Tuning a minibinder against head decoration protein

The target, head decoration protein: MAYGEGADPRNATLKDSEVIRGLGRLLVNDGVTNTLETTDATNICIGVSAGESSRDADHDFETSGATVAYYPLGGVLMVQSATSKTYTTGCLVYVGADGLATATAGSNKVLGIYVGEGQATGSALLATANSSTLTEGELIPVMTAGAATA

The starting design, a 94-residue minibinder: SFFEEFANPEVLVRFMQAILKYIREVKEEGGKERLSEEEMREVVRRAARELGLEDRNPAYVEFFIRLFLVVMRRGQDVEEFVRNFMENIMKANQ

Predicted structure:
């Protein structure tokens, strides 16, 4: 299935200490830099990571001035989800904490609509900065609109 | 903007209901079970015009055109998808 449908990936510089370990993490802009801190109402989701963030010459993740490729919002994107969230075809998908999608509305902004078949339980590729521990997760297909303007 | 219309579940439901109506009309006129992509685009645009959405929020309309084309290309039943979507909107606004 296609991801980043319609747009080539772009590069973003991450807020210090942010590390992205794989495809599908939501990025927001806080007016200054790009971060995974998605719960602030002024942050605008700009897209979804297309892979890992940059590494240094020793193959460790950079924690200052790191960069990541990302697909801008628009079309179907494959997105990492918070654990234990359930998606059914046609449900709304929201921007959750830590750059993860969620099925929980609350005060979260809409990311898009789940276009997978049947029901999926989302999970995440989780890791702490400079950690080798990863939890492999299922990506969910979300039909996204272009970046919101205020 | 796109988010203004998503914040109003009544608008979403009315739009989806109009879409279902026009899907039925096209199927009856053509004696068929499935719409072409061109027919689906026209259905969405007719529904949007009925509700005044095409002029007021064209990005909203374009989003749903793209959505339903994705649904069709994935082999899903568009009418069932629309019904599921309405149900999920109503649940999310409890």
């Amino acid at each position: 299935m296609a991801y980043g449908e319609g747009a080539d990936p772009r590069n973003a510089t991450l807020k210090d200490s942010e590390v992205i370990r794989g495809l599908g993490r939501l990025l927001v802009n806080d007016g200054v830099t790009n971060t995974l801190e998605t719960t602030d109402a002024t942050n605008i989701c700009i897209g979804v990571s297309a892979g890992e963030s940059s590494r240094d010459a020793d193959h460790d993740f950079e924690t200052s001035g790191a960069t990541v490729a990302y697909y801008p919002l628009g079309g179907v994107l494959m997105v990492q989800s918070a654990t234990s969230k359930t998606y059914t075809t046609g449900c709304l998908v929201y921007v959750g904490a830590d750059g993860l999608a969620t099925a929980t509305a609350g005060s979260n902004k809409v990311l898009g609509i789940y276009v997978g078949e049947g029901q999926a339980t989302g999970s995440a590729l989780l890791a702490t900065a400079n950690s080798s521990t990863l939890t492999e997760g299922e990506l969910i297909p979300v039909m996204t609109a272009g970046a919101a303007t205020a | 903007s796109f988010f203004e219309e998503f914040a109003n579940p009544e608008v979403l439901v009315r739009f989806m209901q109009a879409i279902l109506k026009y899907i039925r009309e096209v199927k009856e006129e053509g004696g068929k079970e499935r719409l072409s992509e061109e027919e689906m685009r026209e259905v969405v645009r007719r529904a949007a015009r009925e509700l005044g959405l095409e002029d007021r929020n064209p990005a909203y309309v374009e989003f749903f055109i793209r959505l339903f084309l994705v649904v069709m290309r994935r082999g899903q039943d568009v009418e069932e998808f629309v019904r599921n979507f309405m149900e999920n909107i109503m649940k999310a606004n409890q």

The site on the target combined strand residues, including V76, G90, C91, L92, I113 and M143, with loop residues such as T89, V115, E117 and A145. The binder met this largely nonpolar surface mainly with its third and fourth helices and the loop between them. Every structure here, and every gain, loss or tie, was computed rather than measured. Each round made one or two swaps in the current lead, the best design up to that point.

Round 1 tried F63S in the binder's third helix, where the phenylalanine lay against target residues I113, M143, T144 and A145. Predicted binding was far weaker. The variant could not be placed on the target with confidence, probably because a small, polar serine cannot cover the greasy patch that the ring did.

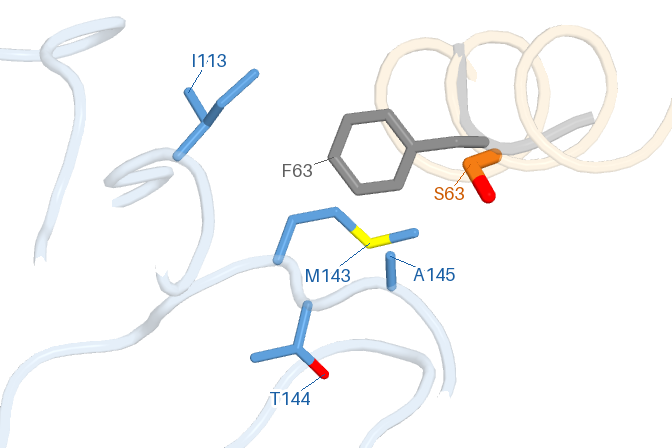
F63S overlaid on the earlier pose near target I113, M143, T144 and A145, with the old side chain gray, the new one orange and target residues blue. These views use one predicted model apiece and draw its polar contacts as dashes; only those that persist from model to model count as bonds in the text.

Round 2 made the swap F64N next door, at a residue that only grazed the target's I113. Predicted affinity decreased. The asparagine had no consistent contact with the target. So small a change in contact explains little, and the phenylalanine may have been supporting the binder's own fold.

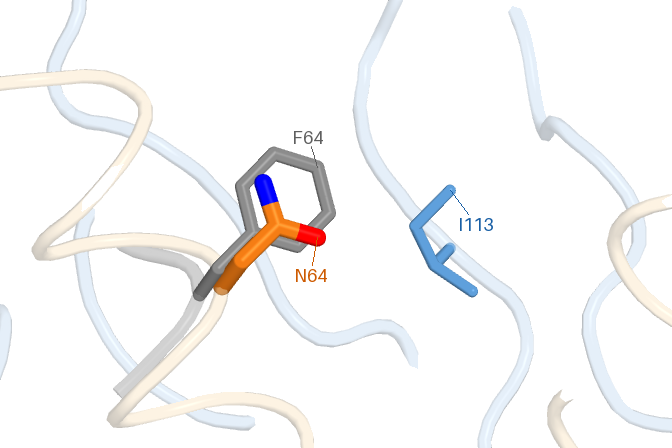
F64N beside target I113.

In round 3, F85N replaced a fourth-helix ring that rested on the target's I113. Predicted affinity was much lower, and no reliable pose emerged. An amide is likely a poor partner for isoleucine, since burying it sacrifices hydrogen bonds to water.

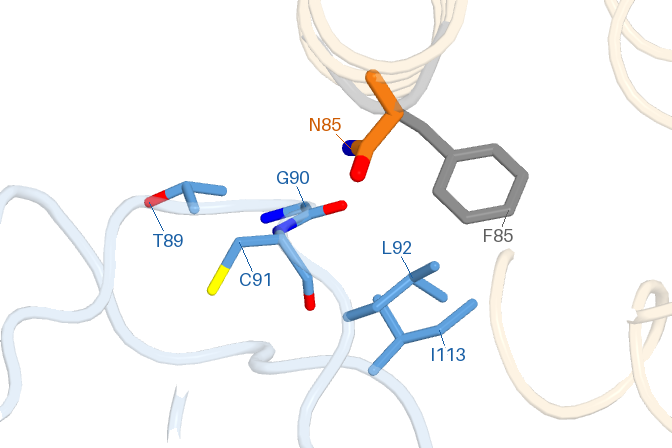
F85N overlaid on the earlier pose, near target G90, L92 and I113.

Round 4 tested F81A in the same helix, where the ring covered target T89, G90 and V115. Predicted binding was sharply reduced. The modelled complex was too uncertain to read contacts from, but a lone methyl group plausibly left too much space unfilled.

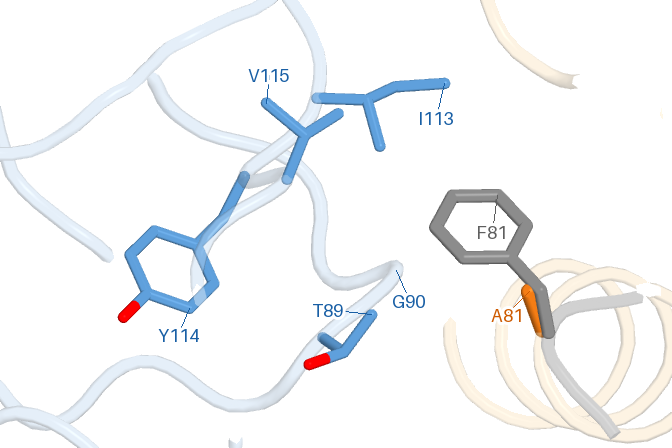
F81A with target T89, G90 and V115.

Round 5 paired V26A with N88S. V26, in the first helix, had no regular contact with the target, while N88, in the fourth, sat against target G90 and C91 and hydrogen-bonded to the G90 backbone. Predicted binding was stronger, and the pair became the current lead. A26 stayed out of the interface, and S88 kept the C91 contact but bonded to the backbone of target L92 instead. A short hydroxyl side chain may suit that strand better, though the two swaps were never tested apart.

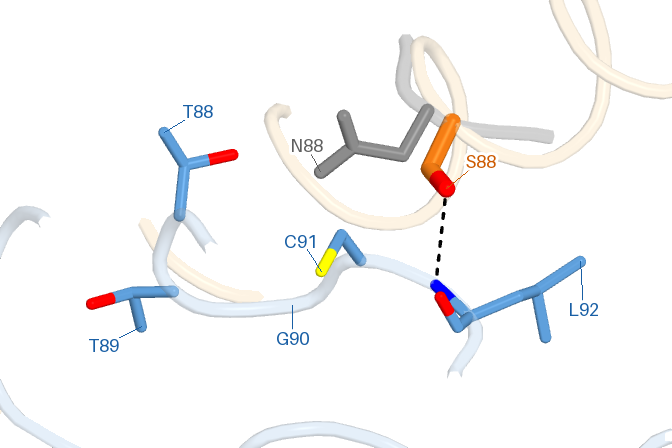
N88S alongside target G90, C91 and L92.

Round 6 brought R66Q, at a third-helix arginine that brushed target M1, A2 and M143. Predicted affinity was essentially unchanged, so the lead stood. The glutamine still skimmed M143, and the binder's Q76 gained a hydrogen bond to the backbone of target G116. The positive charge at 66 apparently contributed little.

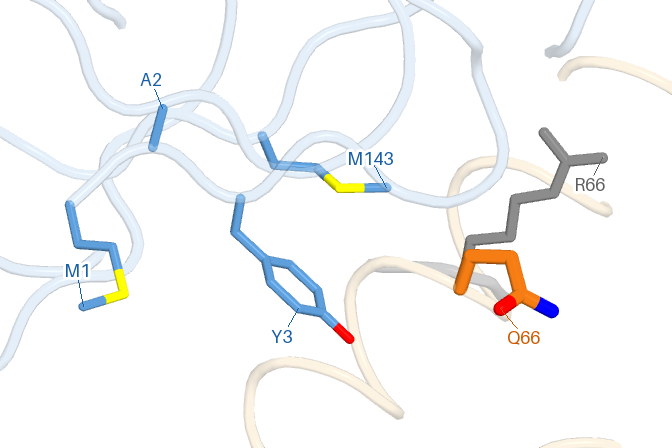
R66Q near target M1, A2 and M143.

Round 7 tried V70L, one helical turn along, where the valine nestled against target Y3, V76 and V115. Predicted affinity fell steeply. The pose shifted, leaving the leucine in only faint contact with target V76, V115 and M143. Binder F63 picked up target T144, but binder Q76 lost both its hydrogen bond to the V115 backbone and its contact with E117. Leucine is as greasy as valine, so its different shape was the more likely problem.

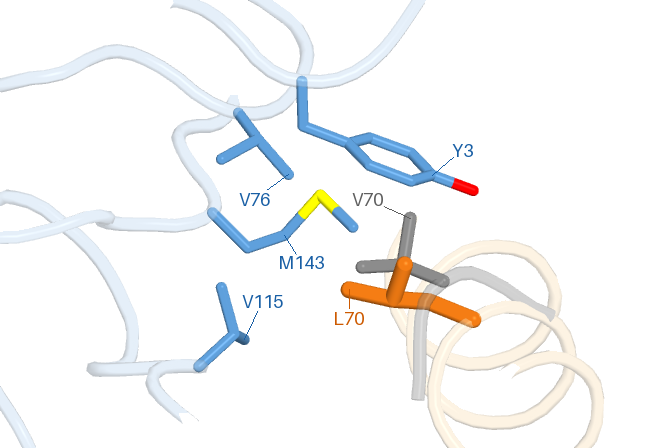
V70L among target Y3, V76, V115 and M143.

Round 8 made the swap Q76F in the loop between the third and fourth helices. The glutamine had hydrogen-bonded to the backbone of target V115 and leaned on E117. Predicted affinity increased, and F76 was carried forward. The ring spread across target T89, V115, G116 and E117, while binder F6 gained contact with target V110 and binder F85 with L92. Broad coverage of this surface seems to have been worth more than the hydrogen bond it replaced.

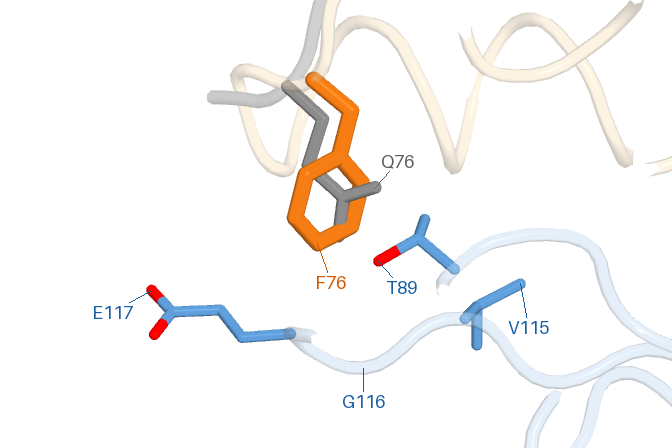
Q76F with target T89, V115, G116 and E117.

Round 9 combined F63D and R74K, both in the third helix. F63 had covered target I113, M143 and A145, and R74 had lain against V115 and hydrogen-bonded to its backbone. Predicted binding was much weaker. The aspartate hardly reached M143 and A145, and the lysine kept the V115 contact without the bond. The earlier F63S result makes the lost ring the likelier cause, especially as a carboxylate is costly to bury against nonpolar residues.

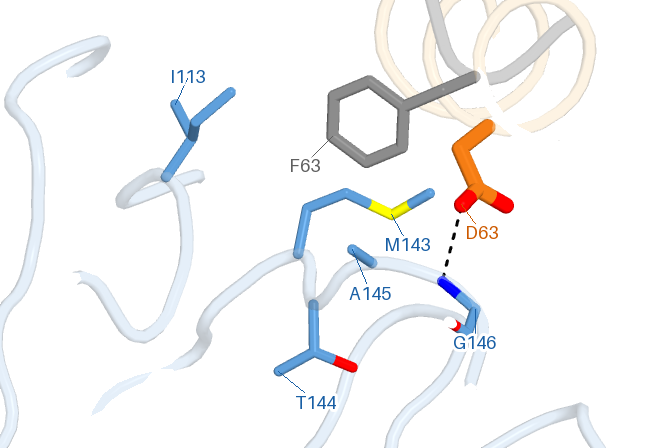
F63D near target I113, M143 and A145.

Round 10 joined F6N to F81H. F6, in a loop near the binder's N-terminus, touched target L92 and V110, and F81 touched T89, G90 and I113. Predicted affinity dropped a long way. The binder took up a different pose, with H81 against target Y3 and N6 making no lasting contact. Both swaps made a hydrophobic contact more polar, and either could have unseated it.

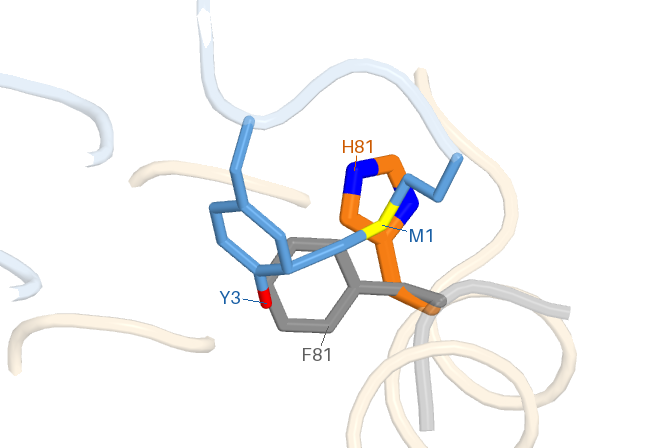
F81H near target M1 and Y3, with the old binder laid onto the new pose.

Round 11 returned to F85N, now in a lead where the ring touched target G90, L92 and I113. Once more predicted binding was far weaker, with no trustworthy pose. The swaps adopted since round 3 had apparently not relieved the need for a hydrophobic side chain here.

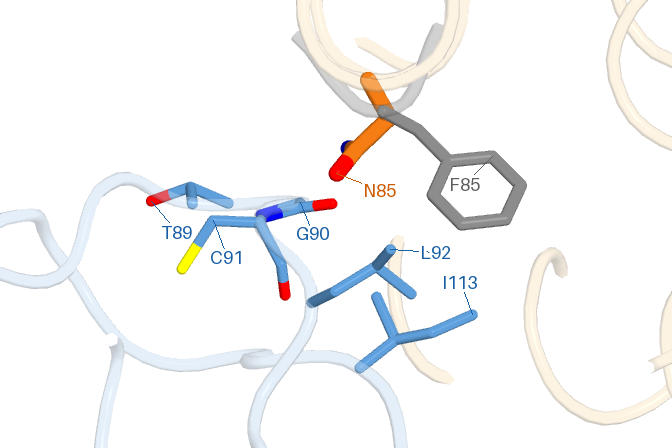
F85N overlaid on the lead's pose, near target G90, L92 and I113.

Round 12 tested V70R, with the valine sitting against target V76 and V115. Predicted affinity was drastically lower, and the binder found no convincing placement. A charged group between two target valines would probably lose its water with nothing to compensate.

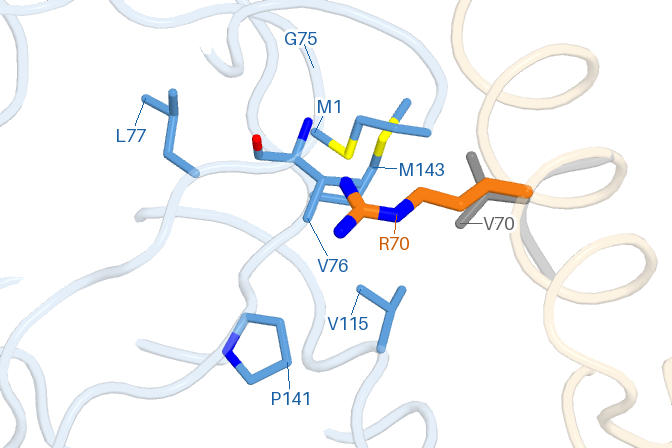
V70R overlaid on the earlier pose, near target V76, V115 and M143.

Round 13 put R74K together with F81V. R74 still touched target V115 and bonded to its backbone, and F81 lay over T89, G90 and I113. Predicted binding improved, and this became the current lead. K74 kept the V115 contact but not the bond, and V81 touched only T89. Binder E4 gained a salt bridge with target K109, while three binder residues each lost a partner: F6 lost V110, F76 lost V115 and F85 lost G90.

These contacts do not readily explain the gain, and neither swap can take sole credit. Valine may retain enough nonpolar bulk at 81 where alanine did not, although the surrounding design had also changed. The result also strengthened the suspicion that F63D drove the loss in round 9.

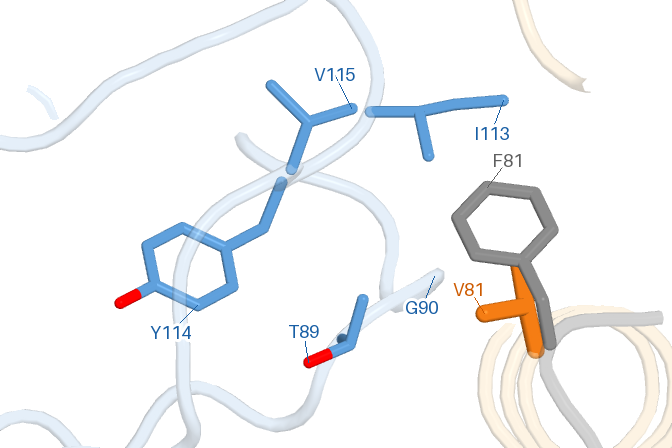
F81V with target T89, G90 and I113.

Round 14 tried D55K, at a loop residue with no settled target contact, along with V70Y, at the valine against target V76 and V115. Predicted affinity stayed about level, and neither swap was kept. K55 remained off the interface, the tyrosine held both valines and added M143, and the salt bridge between binder E4 and target K109 disappeared. Size alone therefore seems not to explain the earlier losses at 70. A flat ring may fit where leucine did not, though the second swap and the newer lead blur the comparison.

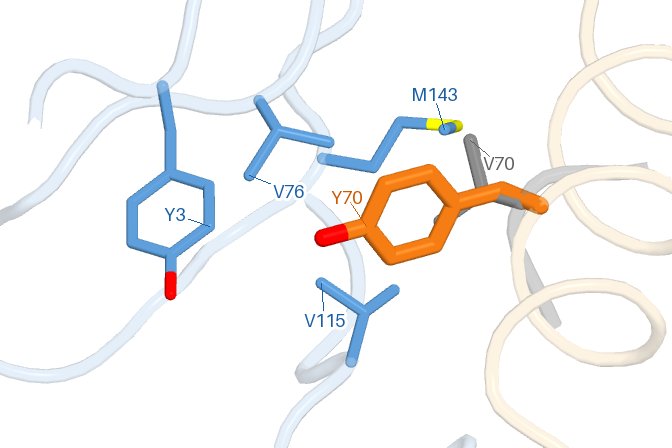
V70Y among target Y3, V76, V115 and M143.

Round 15 paired N8P, in an early loop, with M72Q, in the third helix. Neither original residue had a persistent contact with the target. Predicted binding was much the same, and the lead was retained. The new residues also stayed clear of the target. Binder F2 gained target V110, binder V71 took over the V115 contact from V70, and the E4 salt bridge was again lost. Its loss in two ties suggests that the bridge was not essential.

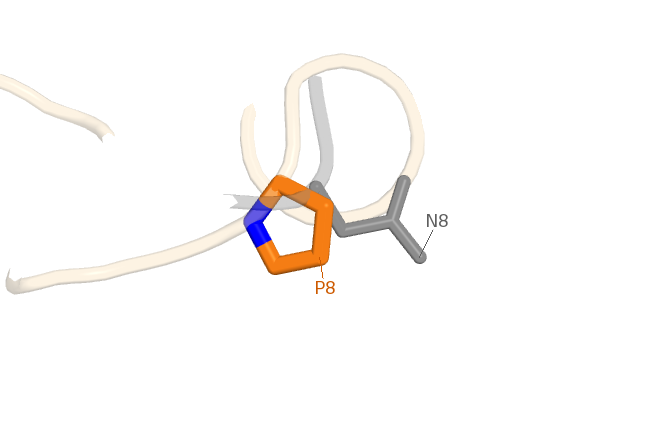
N8P, with no target residue close enough to be drawn.

Round 16 made two swaps in the fourth helix, N84L and A92F. N84 hydrogen-bonded to the backbone of target T89, and A92 lightly touched Y94 and A105. Predicted affinity decreased greatly, and no dependable pose was found. Leucine cannot make that side-chain hydrogen bond, and phenylalanine may have crowded the edge of the site, but their effects could not be separated.

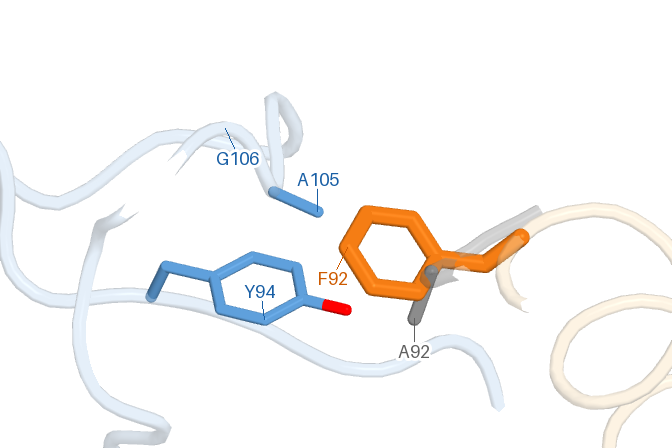
A92F overlaid on the earlier pose, near target Y94, A105 and G106.

The best design overall came from round 13 and carried V26A, R74K, Q76F, F81V and N88S. Its predicted binding was far stronger than the starting design's, and its interface was modelled with confidence.

The final sequence: SFFEEFANPEVLVRFMQAILKYIREAKEEGGKERLSEEEMREVVRRAARELGLEDRNPAYVEFFIRLFLVVMRKGFDVEEVVRNFMESIMKANQ

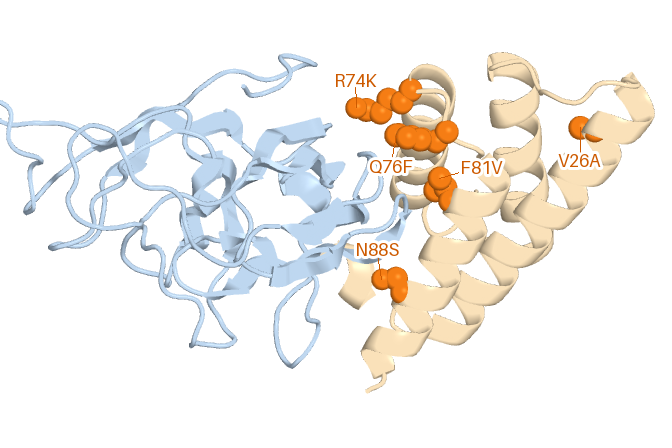
The whole final complex, with the target pale blue, the binder pale orange and the side chains that differ from the start as orange spheres.

For this target, the predictions favor a hydrophobic center built around I113. Binder F63 covers target I113, M143 and A145, with L67 alongside, and binder F85 covers L92 and I113. Phenylalanine is also preferred to asparagine at binder position 64, despite its minimal contact. Against target V76 and V115, binder position 70 suits valine and may tolerate tyrosine. An aromatic ring is favored at binder position 76, over target T89, G116 and E117, and valine can serve at 81, at least alongside K74.

The favored polar contacts reach the target's backbone, from binder N84 to T89 and from a short S88 to L92, though neither was tested alone. The arginines at binder positions 66 and 74 appear replaceable. What the predictions discourage is a small polar or charged residue at 63, asparagine at 85, leucine or arginine at 70, alanine at 81, and the pairs F6N with F81H and N84L with A92F.